Q: The target is phosphate propanoyltransferase from the Parcubacteria group: MSKIIIEISARHAHLSKADFEAVFGKGAELTMLRRLSQPHSYAANEVVDLKTSKDELKNVRILGPLKDRTQVEISKTDSYYLGIPALTRESGNLDGTPGLTIIGPKGEVKIRSGVILAHRHIHASPADAKKYKVKRGQLVSVKFHGPRGVKFYNVLVRVDKKFSWRMQIDTDEANAAGIDEEHNVGEVIVA

The starting nanobody, numbered sequentially along its chain: EVQLVESGGGLVQAGGSLRLSCAASGFTFSIKDMYWYRQAPGKEREWVAAILPDGKARYADSVKGRFTISRDNSKNTVYLQMNSLKPEDTAVYYCNVYRGYLYSDGTNYWGQGTQVTVSS

Here is the predicted structure of the unmutated complex.
Amino acid sequence: MSKIIIEISARHAHLSKADFEAVFGKGAELTMLRRLSQPHSYAANEVVDLKTSKDELKNVRILGPLKDRTQVEISKTDSYYLGIPALTRESGNLDGTPGLTIIGPKGEVKIRSGVILAHRHIHASPADAKKYKVKRGQLVSVKFHGPRGVKFYNVLVRVDKKFSWRMQIDTDEANAAGIDEEHNVGEVIVA
Amino acid sequence: EVQLVESGGGLVQAGGSLRLSCAASGFTFSIKDMYWYRQAPGKEREWVAAILPDGKARYADSVKGRFTISRDNSKNTVYLQMNSLKPEDTAVYYCNVYRGYLYSDGTNYWGQGTQVTVSS
Repeated sequence: MSKIIIEISARHAHLSKADFEAVFGKGAELTMLRRLSQPHSYAANEVVDLKTSKDELKNVRILGPLKDRTQVEISKTDSYYLGIPALTRESGNLDGTPGLTIIGPKGEVKIRSGVILAHRHIHASPADAKKYKVKRGQLVSVKFHGPRGVKFYNVLVRVDKKFSWRMQIDTDEANAAGIDEEHNVGEVIVA
Repeated sequence: EVQLVESGGGLVQAGGSLRLSCAASGFTFSIKDMYWYRQAPGKEREWVAAILPDGKARYADSVKGRFTISRDNSKNTVYLQMNSLKPEDTAVYYCNVYRGYLYSDGTNYWGQGTQVTVSS
């Protein structure tokens, strides 16, 4: 029986260099607000607004470093608010997803695609994968106990040497299960 | 209320060692990542080390191999063992914990800091 800390991933954006410069100005660079449990990324001081024809979400956190392609991660609730048909996808699987307008202090850019509901997943190092007997690409279940407790099916295992052992879910998933920053330990079930 | 209290700073000659401690209270220590930062005069606060609940540690390149972060969950305490100290390690060292969702506008909590001074 393997335990895992479940992190709640609020809406955020990863920007390409081109899109970042379009909204912050040529030559701008991200600055670090804080480190994360996953060492390959950080929360940046910089934020953007996300705009559609229906509505706007303000002060959406950018994660650094910059990526090859802009990706925006929102909840299903956010998708209704913005009036766009967000699809559940793994990070990086962006073709056929909706777009929106990203607004920064120096400009805006309309992306044609890149808005997803992130597929709930576990980050594992190769050592974690061996220890907890999981494999890259495997779908596992994670059970959370409590008054609103759930068993999350279809939790995707991602493996990379840089990863720390954590599960990530969005705010809708957390609210459904009653998970918060003080009650966030799940049980991994490998079928 | 969240409280972080650093101790163990002082004056030490280059090549020497110090061990910092951070006593934590007001939150569930055993499930939180803990951090050390430092701030030298005239410079911005910079990250030094992190330790996860399971003991996995990470370090800034400038201290890797010389500093060791550790934790004792039974005592709600984080440690920073600093070896082979250099004058550029001179700074106020801060213990830190973040409370909130990933990427949200949660709260960073800081201790009052402990001064480390490395003389040549």

A: All structures and binding effects here come from computation, not measurement.

Q: What comes of the binder mutations Asp33→Ser and Arg58→Tyr? Asp33 in CDR1 forms a salt bridge with target Arg166, near the like-charged Glu7. Arg58 in CDR2 contacts target Pro39 and hydrogen-bonds to Ser164.

A: Predicted affinity falls sharply. No reliable pose emerges, so losing the salt bridge is only a possible cause.

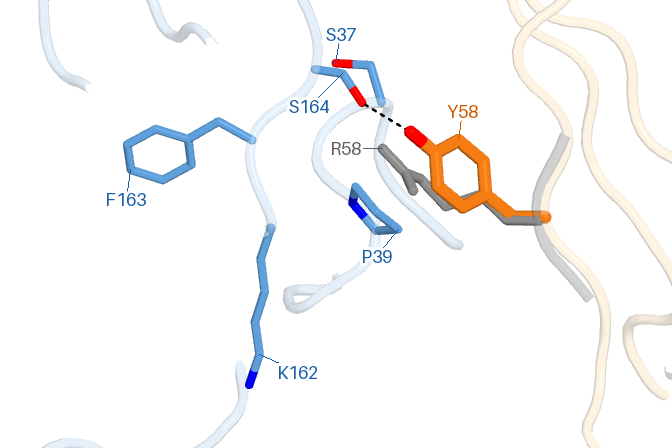
Arg58→Tyr near target Pro39 and Ser164, with the old side chain gray, the new one orange and target residues blue. The close-ups each come from a single predicted structure, whose polar contacts are dashed; a bond that most other predictions lack is treated as absent in the text.

Q: And Asp33→Asn with Tyr103→Asn? Tyr103 in CDR3 lies against target Ser9, His12, Leu36, Arg61 and Leu63.

A: The modelled interaction gets weaker. Asn33 hydrogen-bonds to target Ser37 and Arg166, and Asn103 to Ser9, Ala10 and His12. These bonds apparently cannot replace a charge pair and a broad ring.

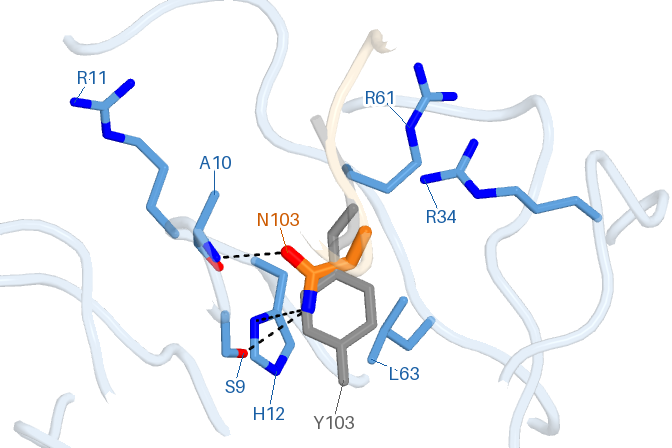
Tyr103→Asn near target Ser9, His12 and Leu63.

Q: How about Ile31→Phe and Asp105→Glu? Ile31 in CDR1 touches target Glu182, and Asp105 in CDR3 pairs with target Arg61.

A: This candidate underperforms in silico. Glu105 keeps the salt bridge, but Phe31 contacts target Val185 instead, and binder Thr28 loses its backbone bond to Glu182. The ring may displace CDR1.

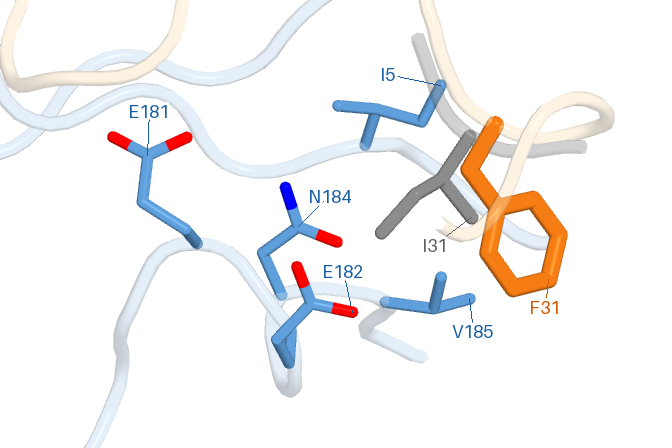
Ile31→Phe near target Glu182 and Val185.

Q: Next come Arg58→Phe, beside target Pro39 and Ser164, and Arg99→Tyr in CDR3, where arginine forms salt bridges with target Glu181 and Glu182.

A: Predicted affinity rises, and this becomes the incumbent. Phe58 rests on target Ser37 and Pro39, while Tyr99 lies along both glutamates and hydrogen-bonds to Glu182. Binder Lys56 takes over bonding to Ser164. Ring packing may be worth more here than exposed charge pairs.

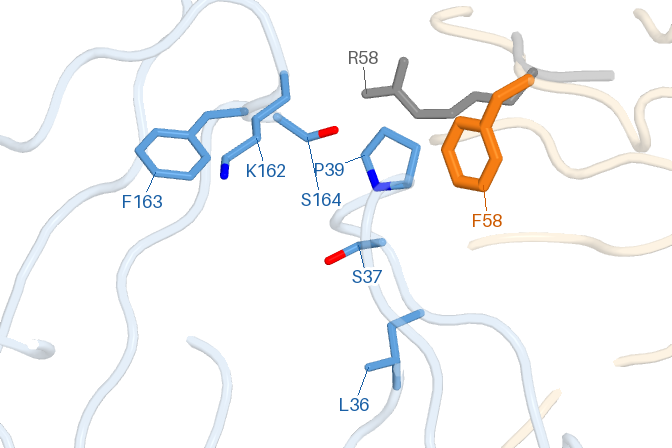
Arg58→Phe near target Ser37, Pro39 and Ser164.

Q: What about Tyr35→Phe and Tyr101→Arg? Tyr35 in CDR1 leans on target Arg35, and Tyr101 in CDR3 on target Ile8, Ala10 and Thr171.

A: The pair is predicted to stabilize the complex, so both are carried forward. Phe35 still meets target Arg35, whose backbone gains a hydrogen bond from binder Tyr37. Arg101 keeps the Ile8 and Thr171 contacts, and its backbone bonds to target Glu181. Dropping the hydroxyl may let the framework settle closer.

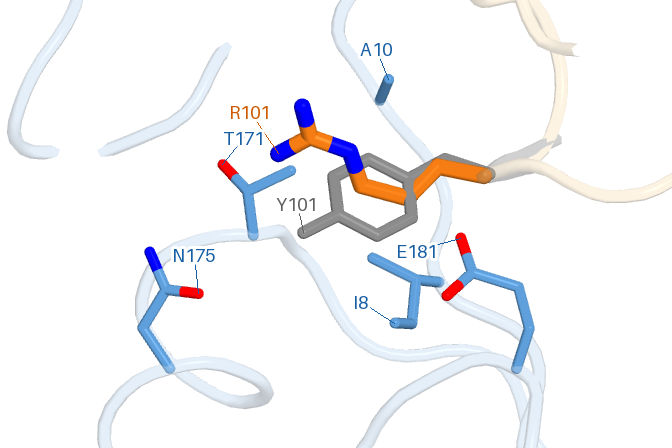
Tyr101→Arg near target Ile8, Thr171 and Glu181.

Q: Now Leu52→Gln and Leu102→Trp. Leu52 in CDR2 touches target Ser37. Leu102 in CDR3 contacts target Glu7 and Ile8, with backbone bonds to Ile8 and Ala10.

A: The modelled interaction gets much weaker. Gln52 bonds to target Ser37 and Ser164, while binder Lys56 loses its bonds to Phe163 and Ser164. Trp102 reaches target Glu7 and Leu36 but lacks the Ala10 bond. Both polar competition and crowding are plausible.

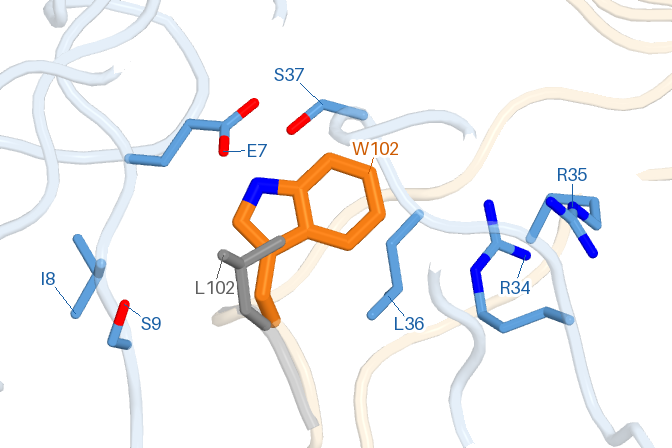
Leu102→Trp near target Glu7, Ile8 and Leu36.

Q: And Ser104→Gly with Asn108→Ser? Both CDR3 residues only graze target Arg34, and Ser104 also Ala10.

A: Predicted affinity is essentially unchanged, and the incumbent stays. Both replacements remain marginal to the interface, suggesting that neither original side chain contributes much.

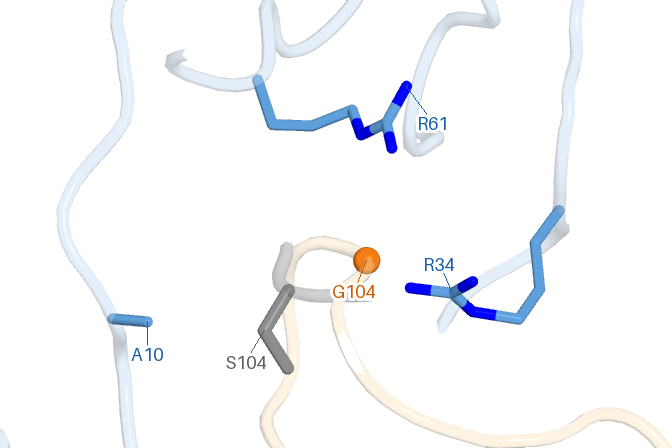
Ser104→Gly near target Ala10, Arg34 and Arg61.

Q: What of the reversions Phe35→Tyr and Phe58→Arg? The first ring covers target Arg35, the second target Ser37 and Pro39.

A: Together they are predicted to destabilize the complex. Arg58 bonds to target Ser37, Lys162 and Ser164, but Tyr35 makes only glancing contact, and binder Tyr37, Leu52 and Lys56 each lose an interaction. Nonpolar rings seem to seat this face better.

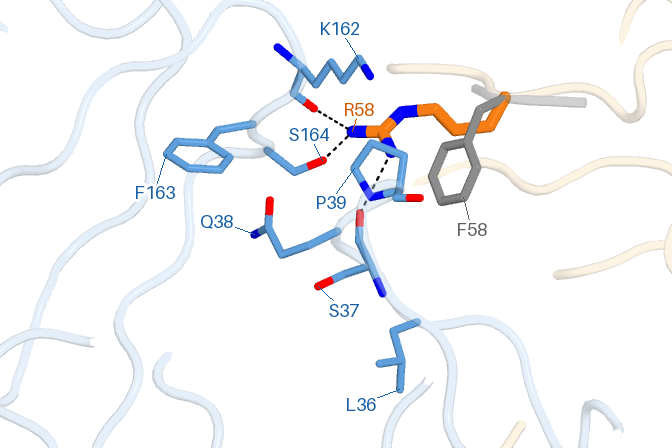
Phe58→Arg near target Ser37, Pro39, Lys162 and Ser164.

Q: Then Tyr98→Ser and Tyr99→Phe? In CDR3, Tyr98 lies against and hydrogen-bonds to target Arg34, while Tyr99 engages target Glu181 and Glu182.

A: Predicted affinity drops steeply. Ser98 scarcely reaches Arg34, and Phe99 only brushes Glu181. The missing ring at 98, the missing hydroxyl at 99, or both could be responsible.

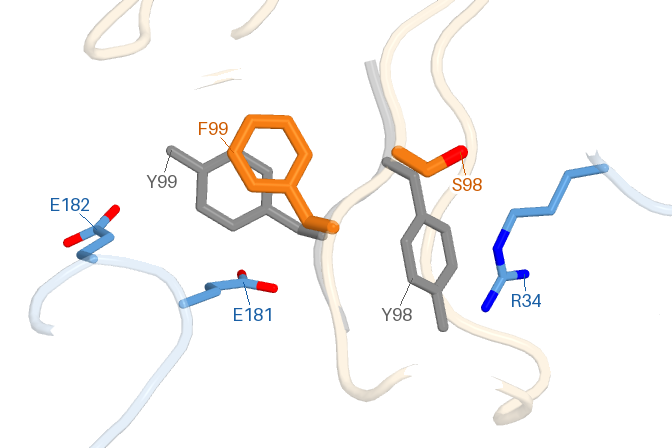
Tyr98→Ser and Tyr99→Phe near target Arg34, Glu181 and Glu182.

Q: How do Arg101→Tyr and Tyr103→Met fare? Arg101 contacts target Ile8, Thr171 and Glu181, and Tyr103 spans the patch around target His12.

A: They perform about as well in silico, leaving the incumbent in place. Tyr101 retains Ile8 and Thr171, and Met103 fits against target His12, Ala43, Arg61 and Leu63. Both sites may chiefly need enough side chain to pack.

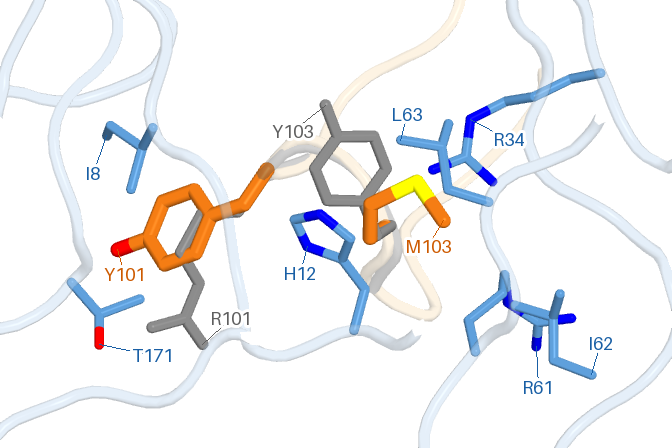
Arg101→Tyr and Tyr103→Met near target Ile8, His12, Leu63 and Thr171.

Q: And Gly100→Asn with Ser104→Glu? In CDR3, Gly100 skims target Glu181, and Ser104 target Ala10 and Arg34.

A: Predicted affinity falls. Asn100 makes only faint contacts and Glu104 no lasting ones, while binder Tyr99 and Arg101 lose some of theirs. Larger residues may distort the loop.

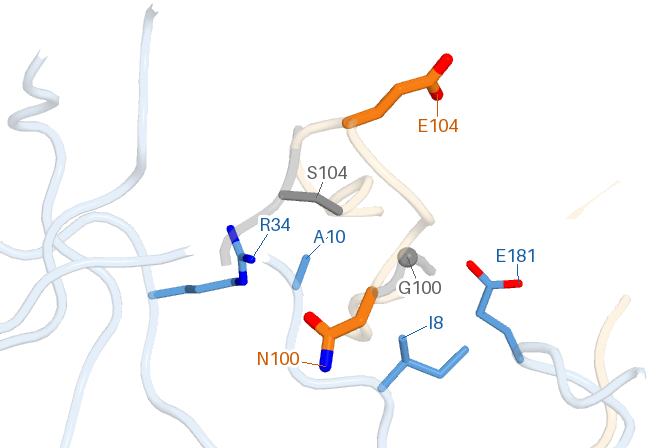
Gly100→Asn and Ser104→Glu near target Ala10, Arg34 and Glu181.

Q: What about Leu52→Thr, beside target Ser37, and Asp105→Leu, at the salt bridge to target Arg61?

A: This candidate underperforms badly in silico. Thr52 hardly reaches the target, and Leu105 touches Arg61 without balancing its charge. Lost packing and lost charge pairing probably both matter.

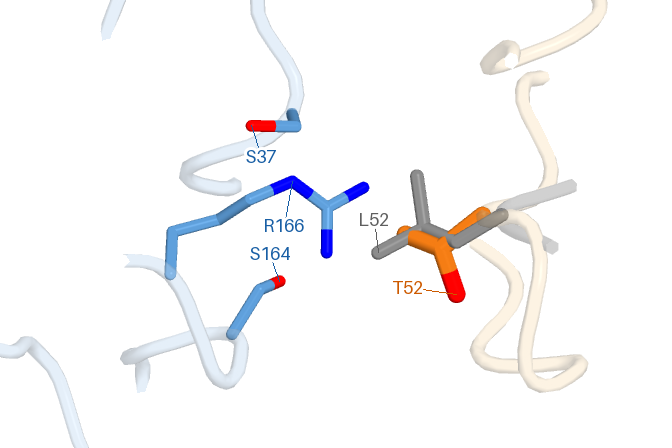
Leu52→Thr near target Ser37, Ser164 and Arg166.

Q: Next are Tyr98→Asp, facing target Arg34, and Tyr99→Asn, facing target Glu181 and Glu182.

A: They are predicted to destabilize the complex severely. Asp98 forms a salt bridge with Arg34, but Asn99 makes little contact, and binder Leu52 and Lys56 lose interactions too. A new charge pair apparently cannot make up for two tyrosines.

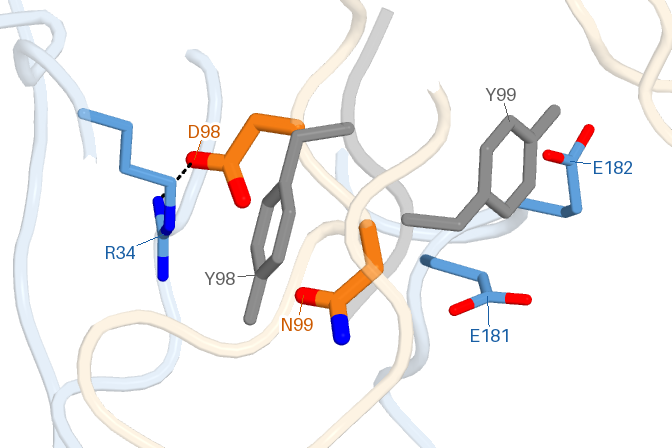
Tyr98→Asp and Tyr99→Asn near target Arg34, Glu181 and Glu182.

Q: And Thr28→Tyr with Lys56→Tyr? Thr28 in CDR1 hydrogen-bonds to target Glu182, and Lys56 in CDR2 to target Ser164 and the Phe163 backbone.

A: The modelled interaction weakens. The rings rest on Glu182 and Ser164 without those bonds, which suggests that these sites need well-placed polar groups more than bulk.

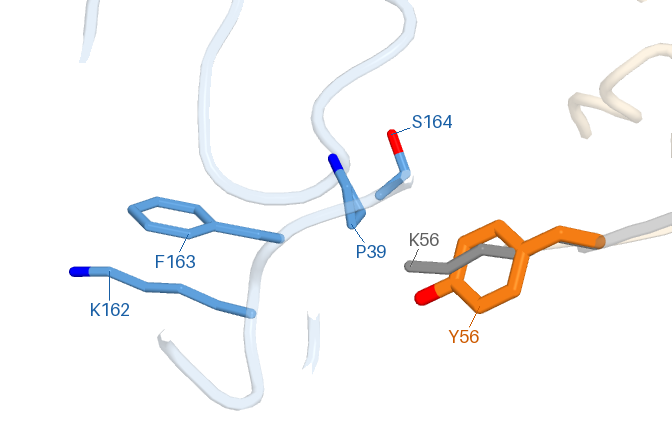
Lys56→Tyr near target Phe163 and Ser164.

Q: What happens with Gly100→Asn, next to target Glu181, and Leu102→Phe, where leucine meets target Glu7, Ile8 and Ala10?

A: There is a large fall in predicted affinity. Asn100 stays peripheral, Phe102 has no persistent target contact, and binder Tyr103 shifts to target Ile8 and Thr171. As with tryptophan, a ring at 102 may not fit, though Asn100 could contribute.

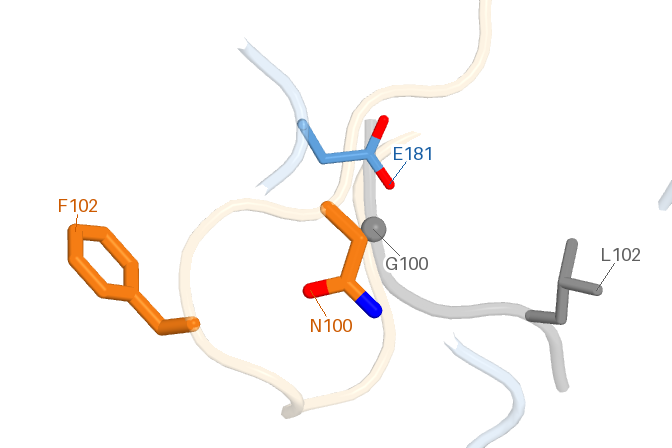
Gly100→Asn and Leu102→Phe near target Glu181, with the old binder overlaid on the new pose.

Q: How about Leu102→Ser, at that same site along target Ile8, and Ser104→Gly, near target Ala10 and Arg34?

A: This candidate outperforms the incumbent in silico and replaces it. Both new residues touch the target only lightly, but binder Tyr103 gains hydrogen bonds to target Ser9 and, through its backbone, Arg34. Smaller neighbours may let it settle. Gly104 made no apparent difference alongside Ser108, which hints at Ser102 or the combination.

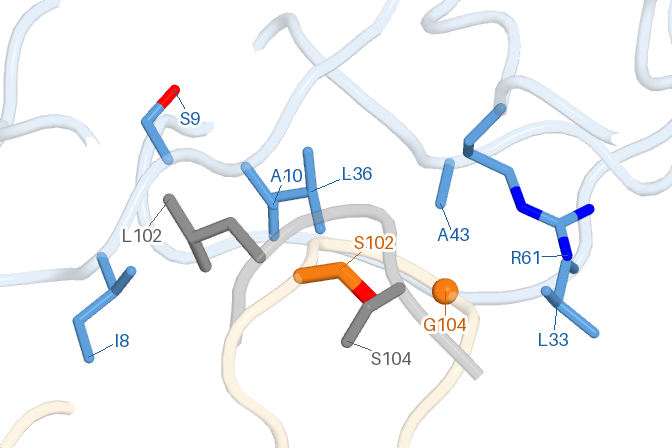
Leu102→Ser and Ser104→Gly near target Ile8, Ala10 and Arg61.

Q: Which design is best overall?

A: That last candidate, with a confidently modelled interface and far higher predicted affinity than the start. It carries Tyr35→Phe, Arg58→Phe, Arg99→Tyr, Tyr101→Arg, Leu102→Ser and Ser104→Gly: EVQLVESGGGLVQAGGSLRLSCAASGFTFSIKDMFWYRQAPGKEREWVAAILPDGKAFYADSVKGRFTISRDNSKNTVYLQMNSLKPEDTAVYYCNVYYGRSYGDGTNYWGQGTQVTVSS

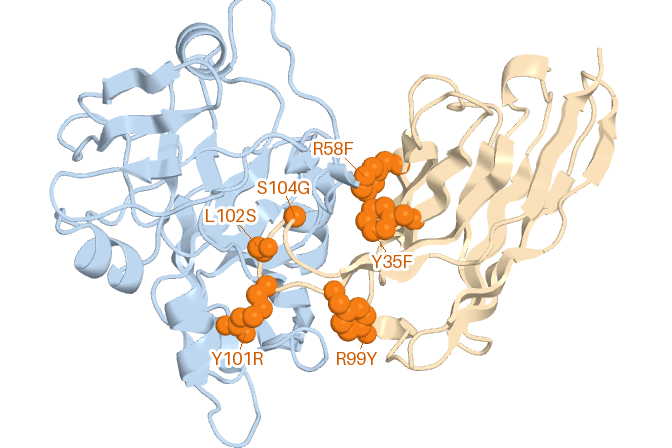
The final complex, with the target pale blue, the binder pale orange and mutated side chains as orange spheres.

Q: What does this target want from a binder?

A: Mutations came in pairs, so single-position preferences are inferences. The predictions favor phenylalanines at binder positions 35 and 58 and leucine at 52, covering target Arg35, Ser37 and Pro39. They favor Tyr98 against target Arg34, Tyr99 against Glu181 and Glu182, and sizeable side chains at 101 and 103, by target Ile8 and His12 respectively. Binder Asp33 and Asp105 pair with target Arg166 and Arg61, while binder Thr28 and Lys56 supply hydrogen bonds.

Small residues appear to suit 100, 102 and 104. The predictions argue against rings at 31 or 102, removing either acidic anchor, and trading broad packing for short polar side chains, even when these add hydrogen bonds or a salt bridge.